A glutamate, exposed on a helix just ahead of a run of leucines and alanines, marked the site on the bacterial ribonuclease VapC against which an antibody Fv was designed. All structures and effects described here came from computational assessment of the interface, not from experiment.

The target sequence was: MSFVLDTDHCVAVLRGRLDVNRFVEPGAMLYITAITVSELIYGAHKSDRPEVHMAAIDELLAAVVVLPFDTSAARQTGQLKDGLRRAGLLPGEADLQIAGIVLSYGHTLVTHNRRHFERVPGLELVDWL

The starting Fv, numbered sequentially along each chain, was: VH: QVQLQQSGTELMRPGASVKISCKAFGYNFDLSRMNWMKQRPGQGLDWIGYIFPGRGTTTNNRKFKGKATLTVDRSSSTAYMELSSLTSEDSAVYYCARMKLGRLYFDYWGQGTLVTVSA VL: DIVLTQSPTYLAVSLGQRATISCRASESINEEDLNIVHWYQQKPGQPPKLLIYRTSNLASGIPARFSGSGSRTDFTLTINPVETDDVATYYCQQQDQLPATFGSGTKLEIK

In the starting model that glutamate, Glu59, formed a salt bridge with heavy-chain Arg33 and a hydrogen bond with heavy-chain Tyr50. Heavy-chain Lys100 paired with target Asp19. Each candidate was compared with the parent, the best design up to that point.

The first candidate changed light-chain Leu34 to Phe, at a CDR-L1 position with no lasting target contact. It was expected to be a weaker binder. No reliable pose emerged, and the contacts left the loss unexplained.

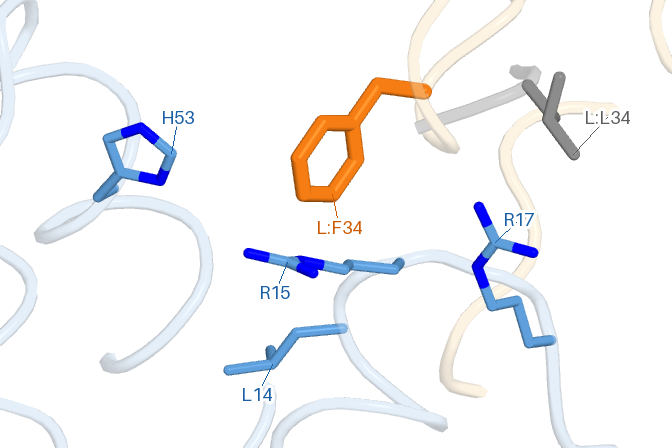
Light-chain Leu34 to Phe, overlaid on the parent's pose near target Leu14, Arg15, Arg17 and His53, with the old side chain gray, the new one orange and the target blue. Only one of the repeated predictions is pictured each time, with dashes for its possible hydrogen bonds; some don't hold up in repeat predictions, and the text doesn't count them.

Heavy-chain Ser32 to Gly altered a CDR-H1 residue that grazed target Asn21. The prediction was for weaker binding, with no dependable pose. Glycine may have loosened the loop while removing a polar group near Asn21.

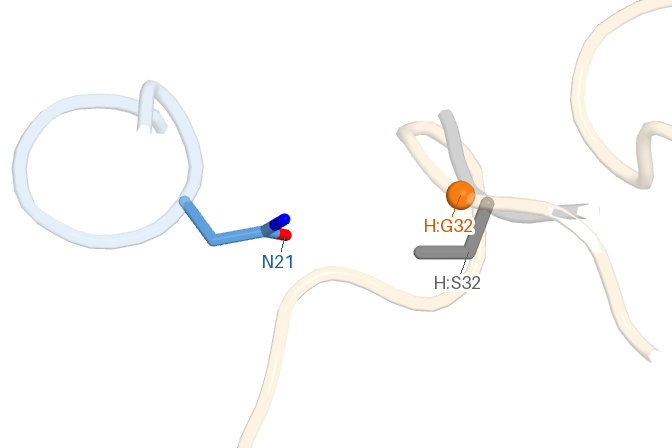
Heavy-chain Ser32 to Gly beside target Asn21.

The next candidate combined heavy-chain Ser32 to Asp, heavy-chain Phe52 to Leu and light-chain Leu34 to Gln. Besides the light touch of Ser32 on Asn21, this involved the CDR-H2 ring of Phe52, which rested against Glu59, Ala62 and Ala63. A weaker binder was expected. The complex could not be modelled reliably, and although losing the ring was a plausible cost, no replacement could be singled out.

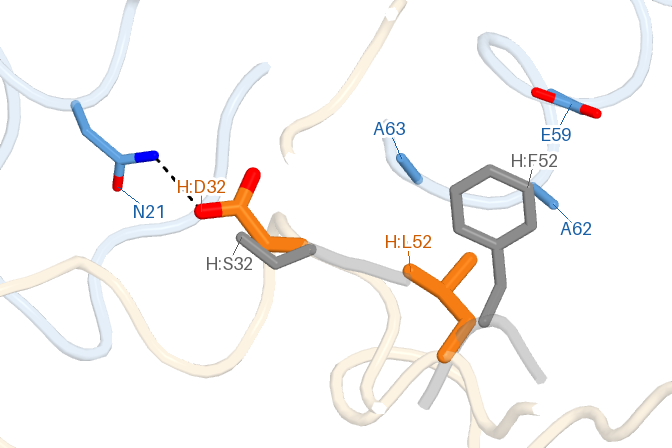
Heavy-chain Phe52 to Leu and Ser32 to Asp, with target Asn21, Glu59, Ala62 and Ala63.

Heavy-chain Gly54 to Leu added a side chain in CDR-H2 where there had been no stable contact. This candidate was expected to be a much stronger binder and became the parent. The leucine settled against target Met29, Ala63 and Val64. Burying this nonpolar patch probably outweighed the packing lost between heavy-chain Phe52 and Ala63 and between heavy-chain Arg55 and Ala62.

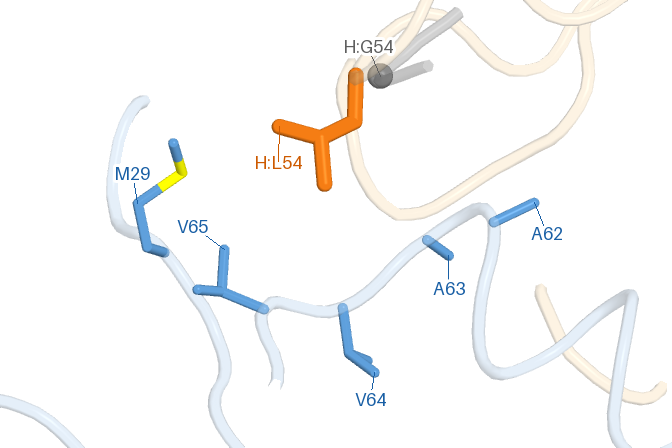
Heavy-chain Gly54 to Leu among target Met29, Ala63 and Val64.

Heavy-chain Asn28 to Gly, heavy-chain Arg55 to Gly and light-chain Asp33 to Tyr were then made together. Asn28, in CDR-H1, had hydrogen-bonded to Asn21 and the backbone of Glu25 and Ala28, and lay against Glu25 and Pro26. Arg55 had bonded to the backbone of Leu61 and Val64, while Asp33 held no regular contact. Binding was expected to be much weaker, and no trustworthy pose resulted. The glycines presumably removed polar anchors, though their separate costs were unresolved.

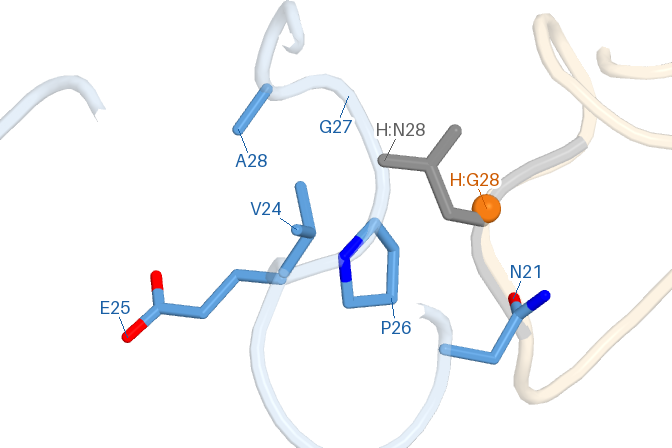
Heavy-chain Asn28 to Gly, overlaid on the parent's pose near target Asn21 and the Val24 to Ala28 loop.

Heavy-chain Asn28 to Trp placed a large ring at the same position on the Glu25 loop. It too was expected to be a much weaker binder and gave no reliable pose. An indole probably could not reproduce the bonds that a compact amide made with the target backbone.

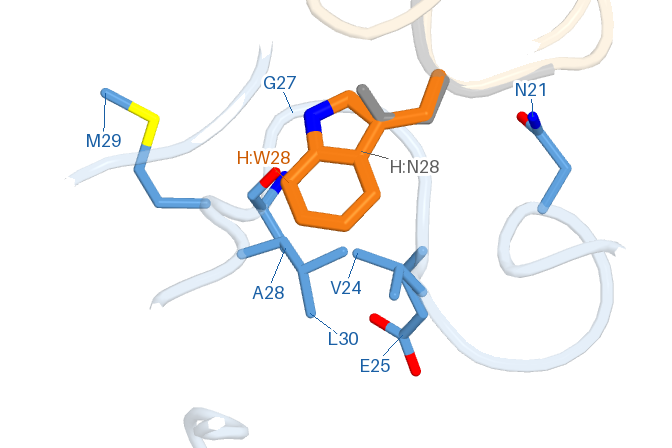
Heavy-chain Asn28 to Trp, overlaid on the parent's pose near target Glu25, Gly27 and Ala28.

Heavy-chain Ser32 to Asn lengthened the side chain that only brushed Asn21. A much stronger binder was expected, and the replacement was carried forward. Asn32 hydrogen-bonded to Asn21, while the backbone of heavy-chain Asn28 gave up its bond there, and heavy-chain Arg103 gained one to the backbone of Leu18. The neutral amide appeared to supply reach that serine and glycine lacked.

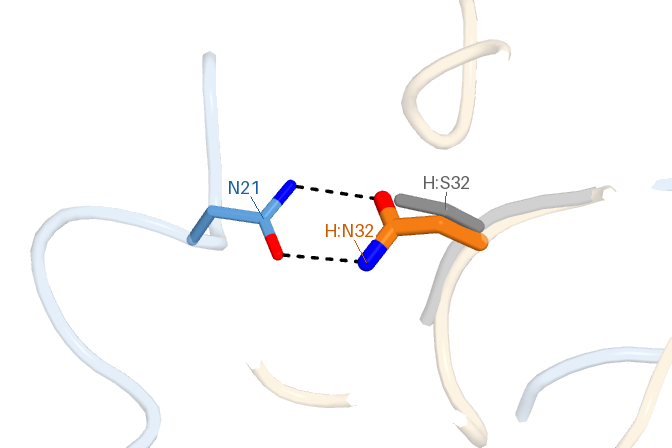
Heavy-chain Ser32 to Asn opposite target Asn21.

Heavy-chain Asp30 to Leu concerned a CDR-H1 residue in marginal contact with Met29 and Ala63. Expected binding was essentially unchanged, so the parent stood. The leucine skimmed Gly27, Ala28, Met29 and Ala63, and light-chain Arg54 lost its bond to the Gly16 backbone. The position seemed too peripheral to bury much surface.

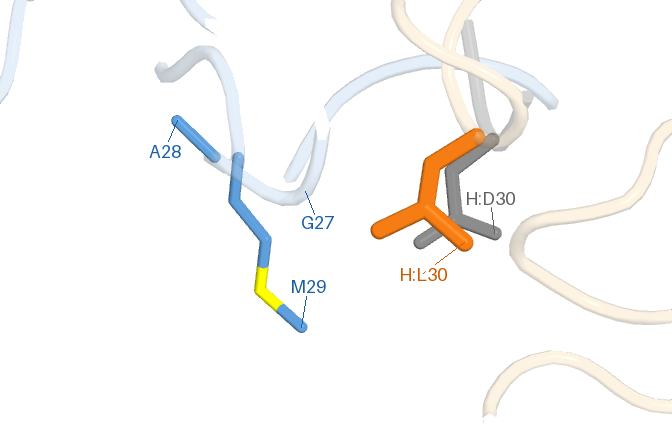
Heavy-chain Asp30 to Leu near target Gly27, Ala28 and Met29.

Heavy-chain Tyr50 to Lys replaced a CDR-H2 residue that by then scarcely reached Glu59. The candidate was expected to bind about as well as the parent and was not adopted. Lys50 did form a salt bridge with Glu59, but another cation may have added little where heavy-chain Arg33 already balanced the charge.

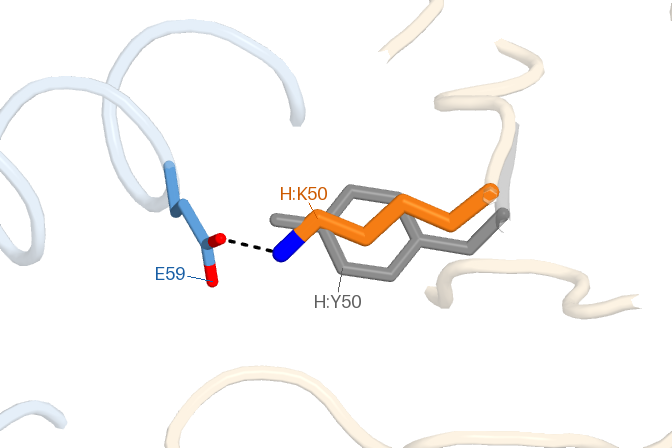
Heavy-chain Tyr50 to Lys beside target Glu59.

Light-chain Glu31 to Val removed a CDR-L1 charge with no persistent target partner. No appreciable change in binding was expected, and the parent was retained. The valine grazed Arg49 and light-chain Glu32 gained a hydrogen bond to His53, contacts perhaps too exposed to matter.

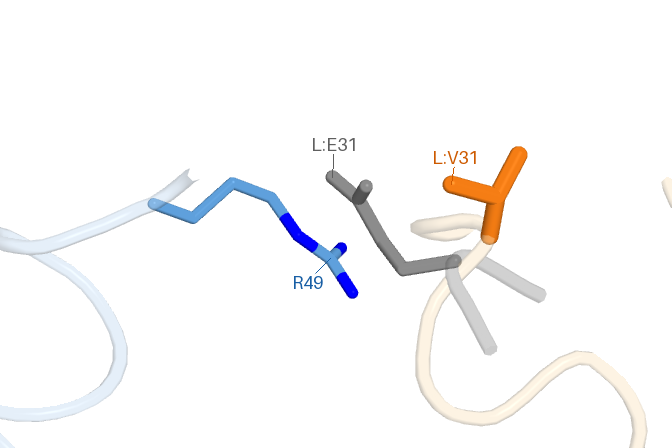
Light-chain Glu31 to Val near target Arg49.

Heavy-chain Leu31 to His altered the CDR-H1 side chain that nestled against target Val24 and Leu30. The result was expected to be a much weaker binder. No dependable pose was found, suggesting that a flat, polar ring suited this aliphatic surface poorly.

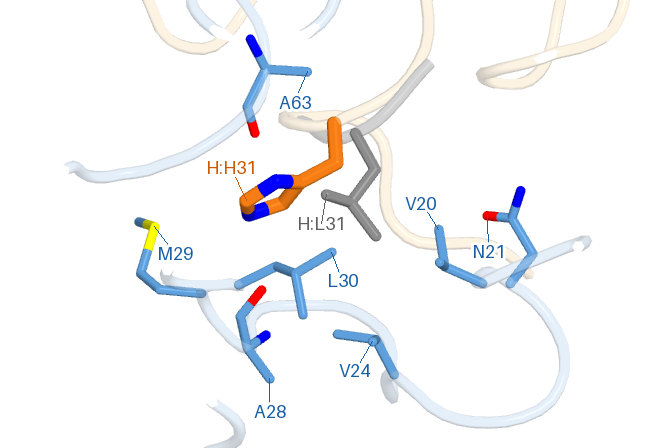
Heavy-chain Leu31 to His, overlaid on the parent's pose near target Val24, Leu30 and Ala63.

Another candidate joined heavy-chain Leu54 to Lys, Leu101 to Gln and Arg103 to Gln. Leu54 had covered Met29, Ala63 and Val64. In CDR-H3, Leu101 had lain against Val13, Leu60 and Ala63, and Arg103 had touched Gly16 and bonded to the Leu18 backbone. Much weaker binding was expected. In a shifted pose, Lys54 and Gln101 bonded to the backbone of Ala62 and Glu59, respectively, and Gln103 to Asp19. Heavy-chain Leu31 and Leu104 gained packing, but heavy-chain Asn28 lost hold of Glu25 and Pro26. The new polar bonds probably could not repay the lost hydrophobic burial, although no replacement was isolated.

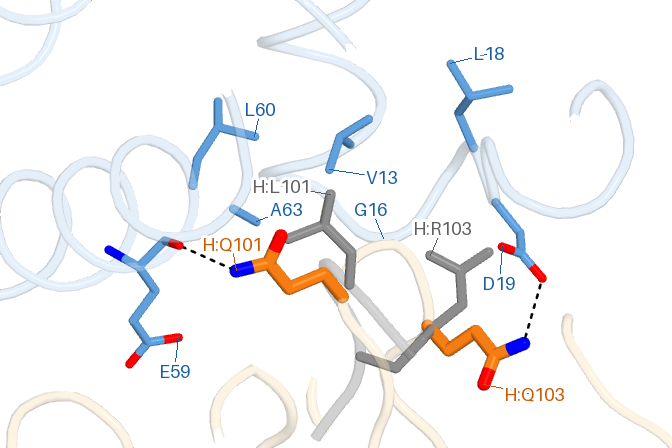
Heavy-chain Leu101 to Gln and Arg103 to Gln, with target Val13, Gly16, Asp19, Glu59, Leu60 and Ala63.

Heavy-chain Leu31 to Phe enlarged the residue facing Val24 and Leu30 while keeping it nonpolar. This was expected to be a much weaker binder. The ring spread onto Val20, Asn21 and Ala63, and heavy-chain Phe52 regained Ala63. However, heavy-chain Leu54 lost Met29 and Ala63, and heavy-chain Asn28 no longer lay against Glu25. Taken with the histidine result, this suggested that a ring here disturbed the fit of its neighbours.

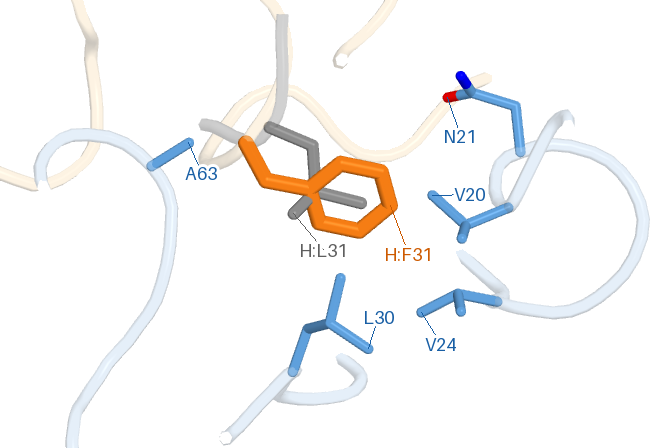
Heavy-chain Leu31 to Phe among target Val20, Asn21, Val24, Leu30 and Ala63.

Heavy-chain Asn28 to Gly was then made alone, removing the side chain that touched Pro26 and bonded to the backbone of Glu25 and Ala28. Expected binding fell sharply, and no reliable pose remained. Since both glycine and tryptophan fared badly, the amide's specific hydrogen bonds probably mattered.

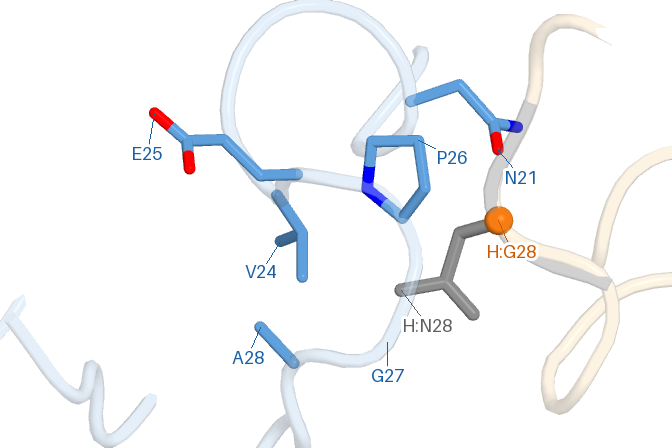
Heavy-chain Asn28 to Gly, overlaid on the parent's pose near target Glu25, Pro26 and Ala28.

Heavy-chain Arg103 to Gln was next combined with heavy-chain Leu104 to Tyr and light-chain Asp96 to Glu, in CDR-L3. Only Arg103 had engaged the target consistently, at Gly16 and Leu18. The candidate was expected to be a stronger binder and became the parent. Gln103 bonded to the Gly16 backbone, Tyr104 both lay against Glu59 and hydrogen-bonded to it, and Glu96 made no lasting contact. The tyrosine, offering a ring and a hydroxyl, was a plausible source of the gain, but it was not tested alone.

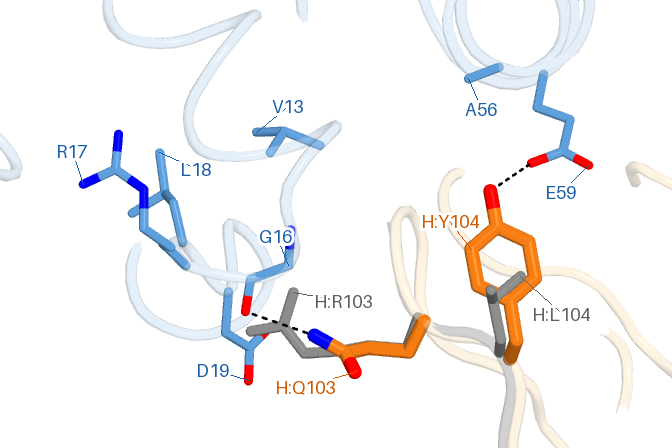
Heavy-chain Arg103 to Gln and Leu104 to Tyr, with target Gly16, Leu18 and Glu59.

A further candidate carried heavy-chain Asn32 to Thr, Leu54 to Gly and Met99 to Glu. Asn32 had bonded to Asn21, Leu54 had covered Met29, Ala63 and Val64, and Met99, in CDR-H3, had no regular contact. It was expected to be a much weaker binder and yielded no trustworthy pose. Undoing earlier gains was the likely cause, though the buried or exposed charge of Glu99 could not be assessed separately.

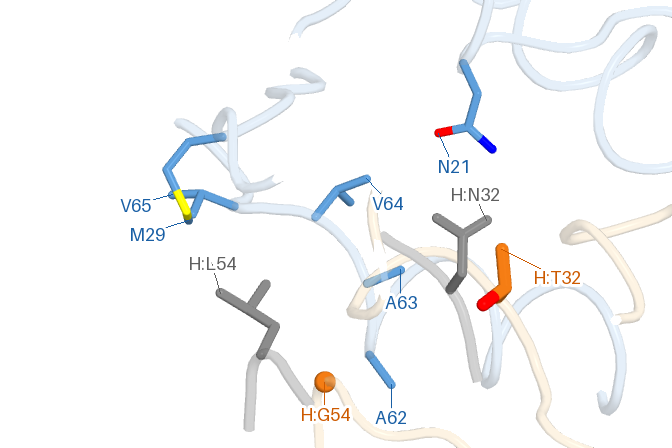
Heavy-chain Leu54 to Gly and Asn32 to Thr, with target Asn21, Met29, Ala63 and Val64.

The best design overall therefore carried heavy-chain Ser32 to Asn, Gly54 to Leu, Arg103 to Gln and Leu104 to Tyr, with light-chain Asp96 to Glu. Its interface was modelled with confidence, and it was expected to be a much stronger binder than the starting Fv.

Its sequence was: VH: QVQLQQSGTELMRPGASVKISCKAFGYNFDLNRMNWMKQRPGQGLDWIGYIFPLRGTTTNNRKFKGKATLTVDRSSSTAYMELSSLTSEDSAVYYCARMKLGQYYFDYWGQGTLVTVSA VL: DIVLTQSPTYLAVSLGQRATISCRASESINEEDLNIVHWYQQKPGQPPKLLIYRTSNLASGIPARFSGSGSRTDFTLTINPVETDDVATYYCQQQEQLPATFGSGTKLEIK

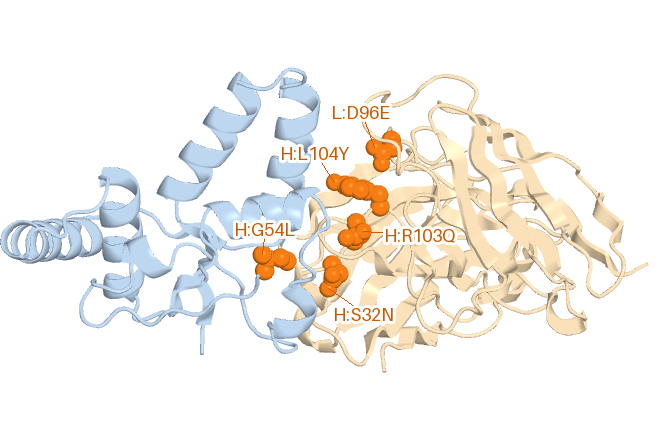
The final complex, with the target pale blue, the binder pale orange and the side chains that differ from the start as orange spheres.

The predictions favored an interface carried mainly by the heavy chain, with leucines on the target's nonpolar patches: Leu31 on Val24 and Leu30, Leu54 on Met29, Ala63 and Val64, and, less directly tested, Leu101 on Val13, Leu60 and Ala63. Around these they favored neutral amides, heavy-chain Asn28 for the backbone of the Glu25 loop and Asn32 for Asn21. The best model also surrounded Glu59 with heavy-chain Arg33, Phe52 and Tyr104, paired Asp19 with heavy-chain Lys100, and met exposed backbone with heavy-chain Arg55 and Gln103 and light-chain Arg54, although these contributions were not isolated. An extra cation at Glu59 and hydrophobic residues at the rim brought no predicted benefit. The predictions argued against rings at heavy-chain position 31, glycine or tryptophan at 28, glycine at 32, and combinations that traded the interface leucines for polar residues.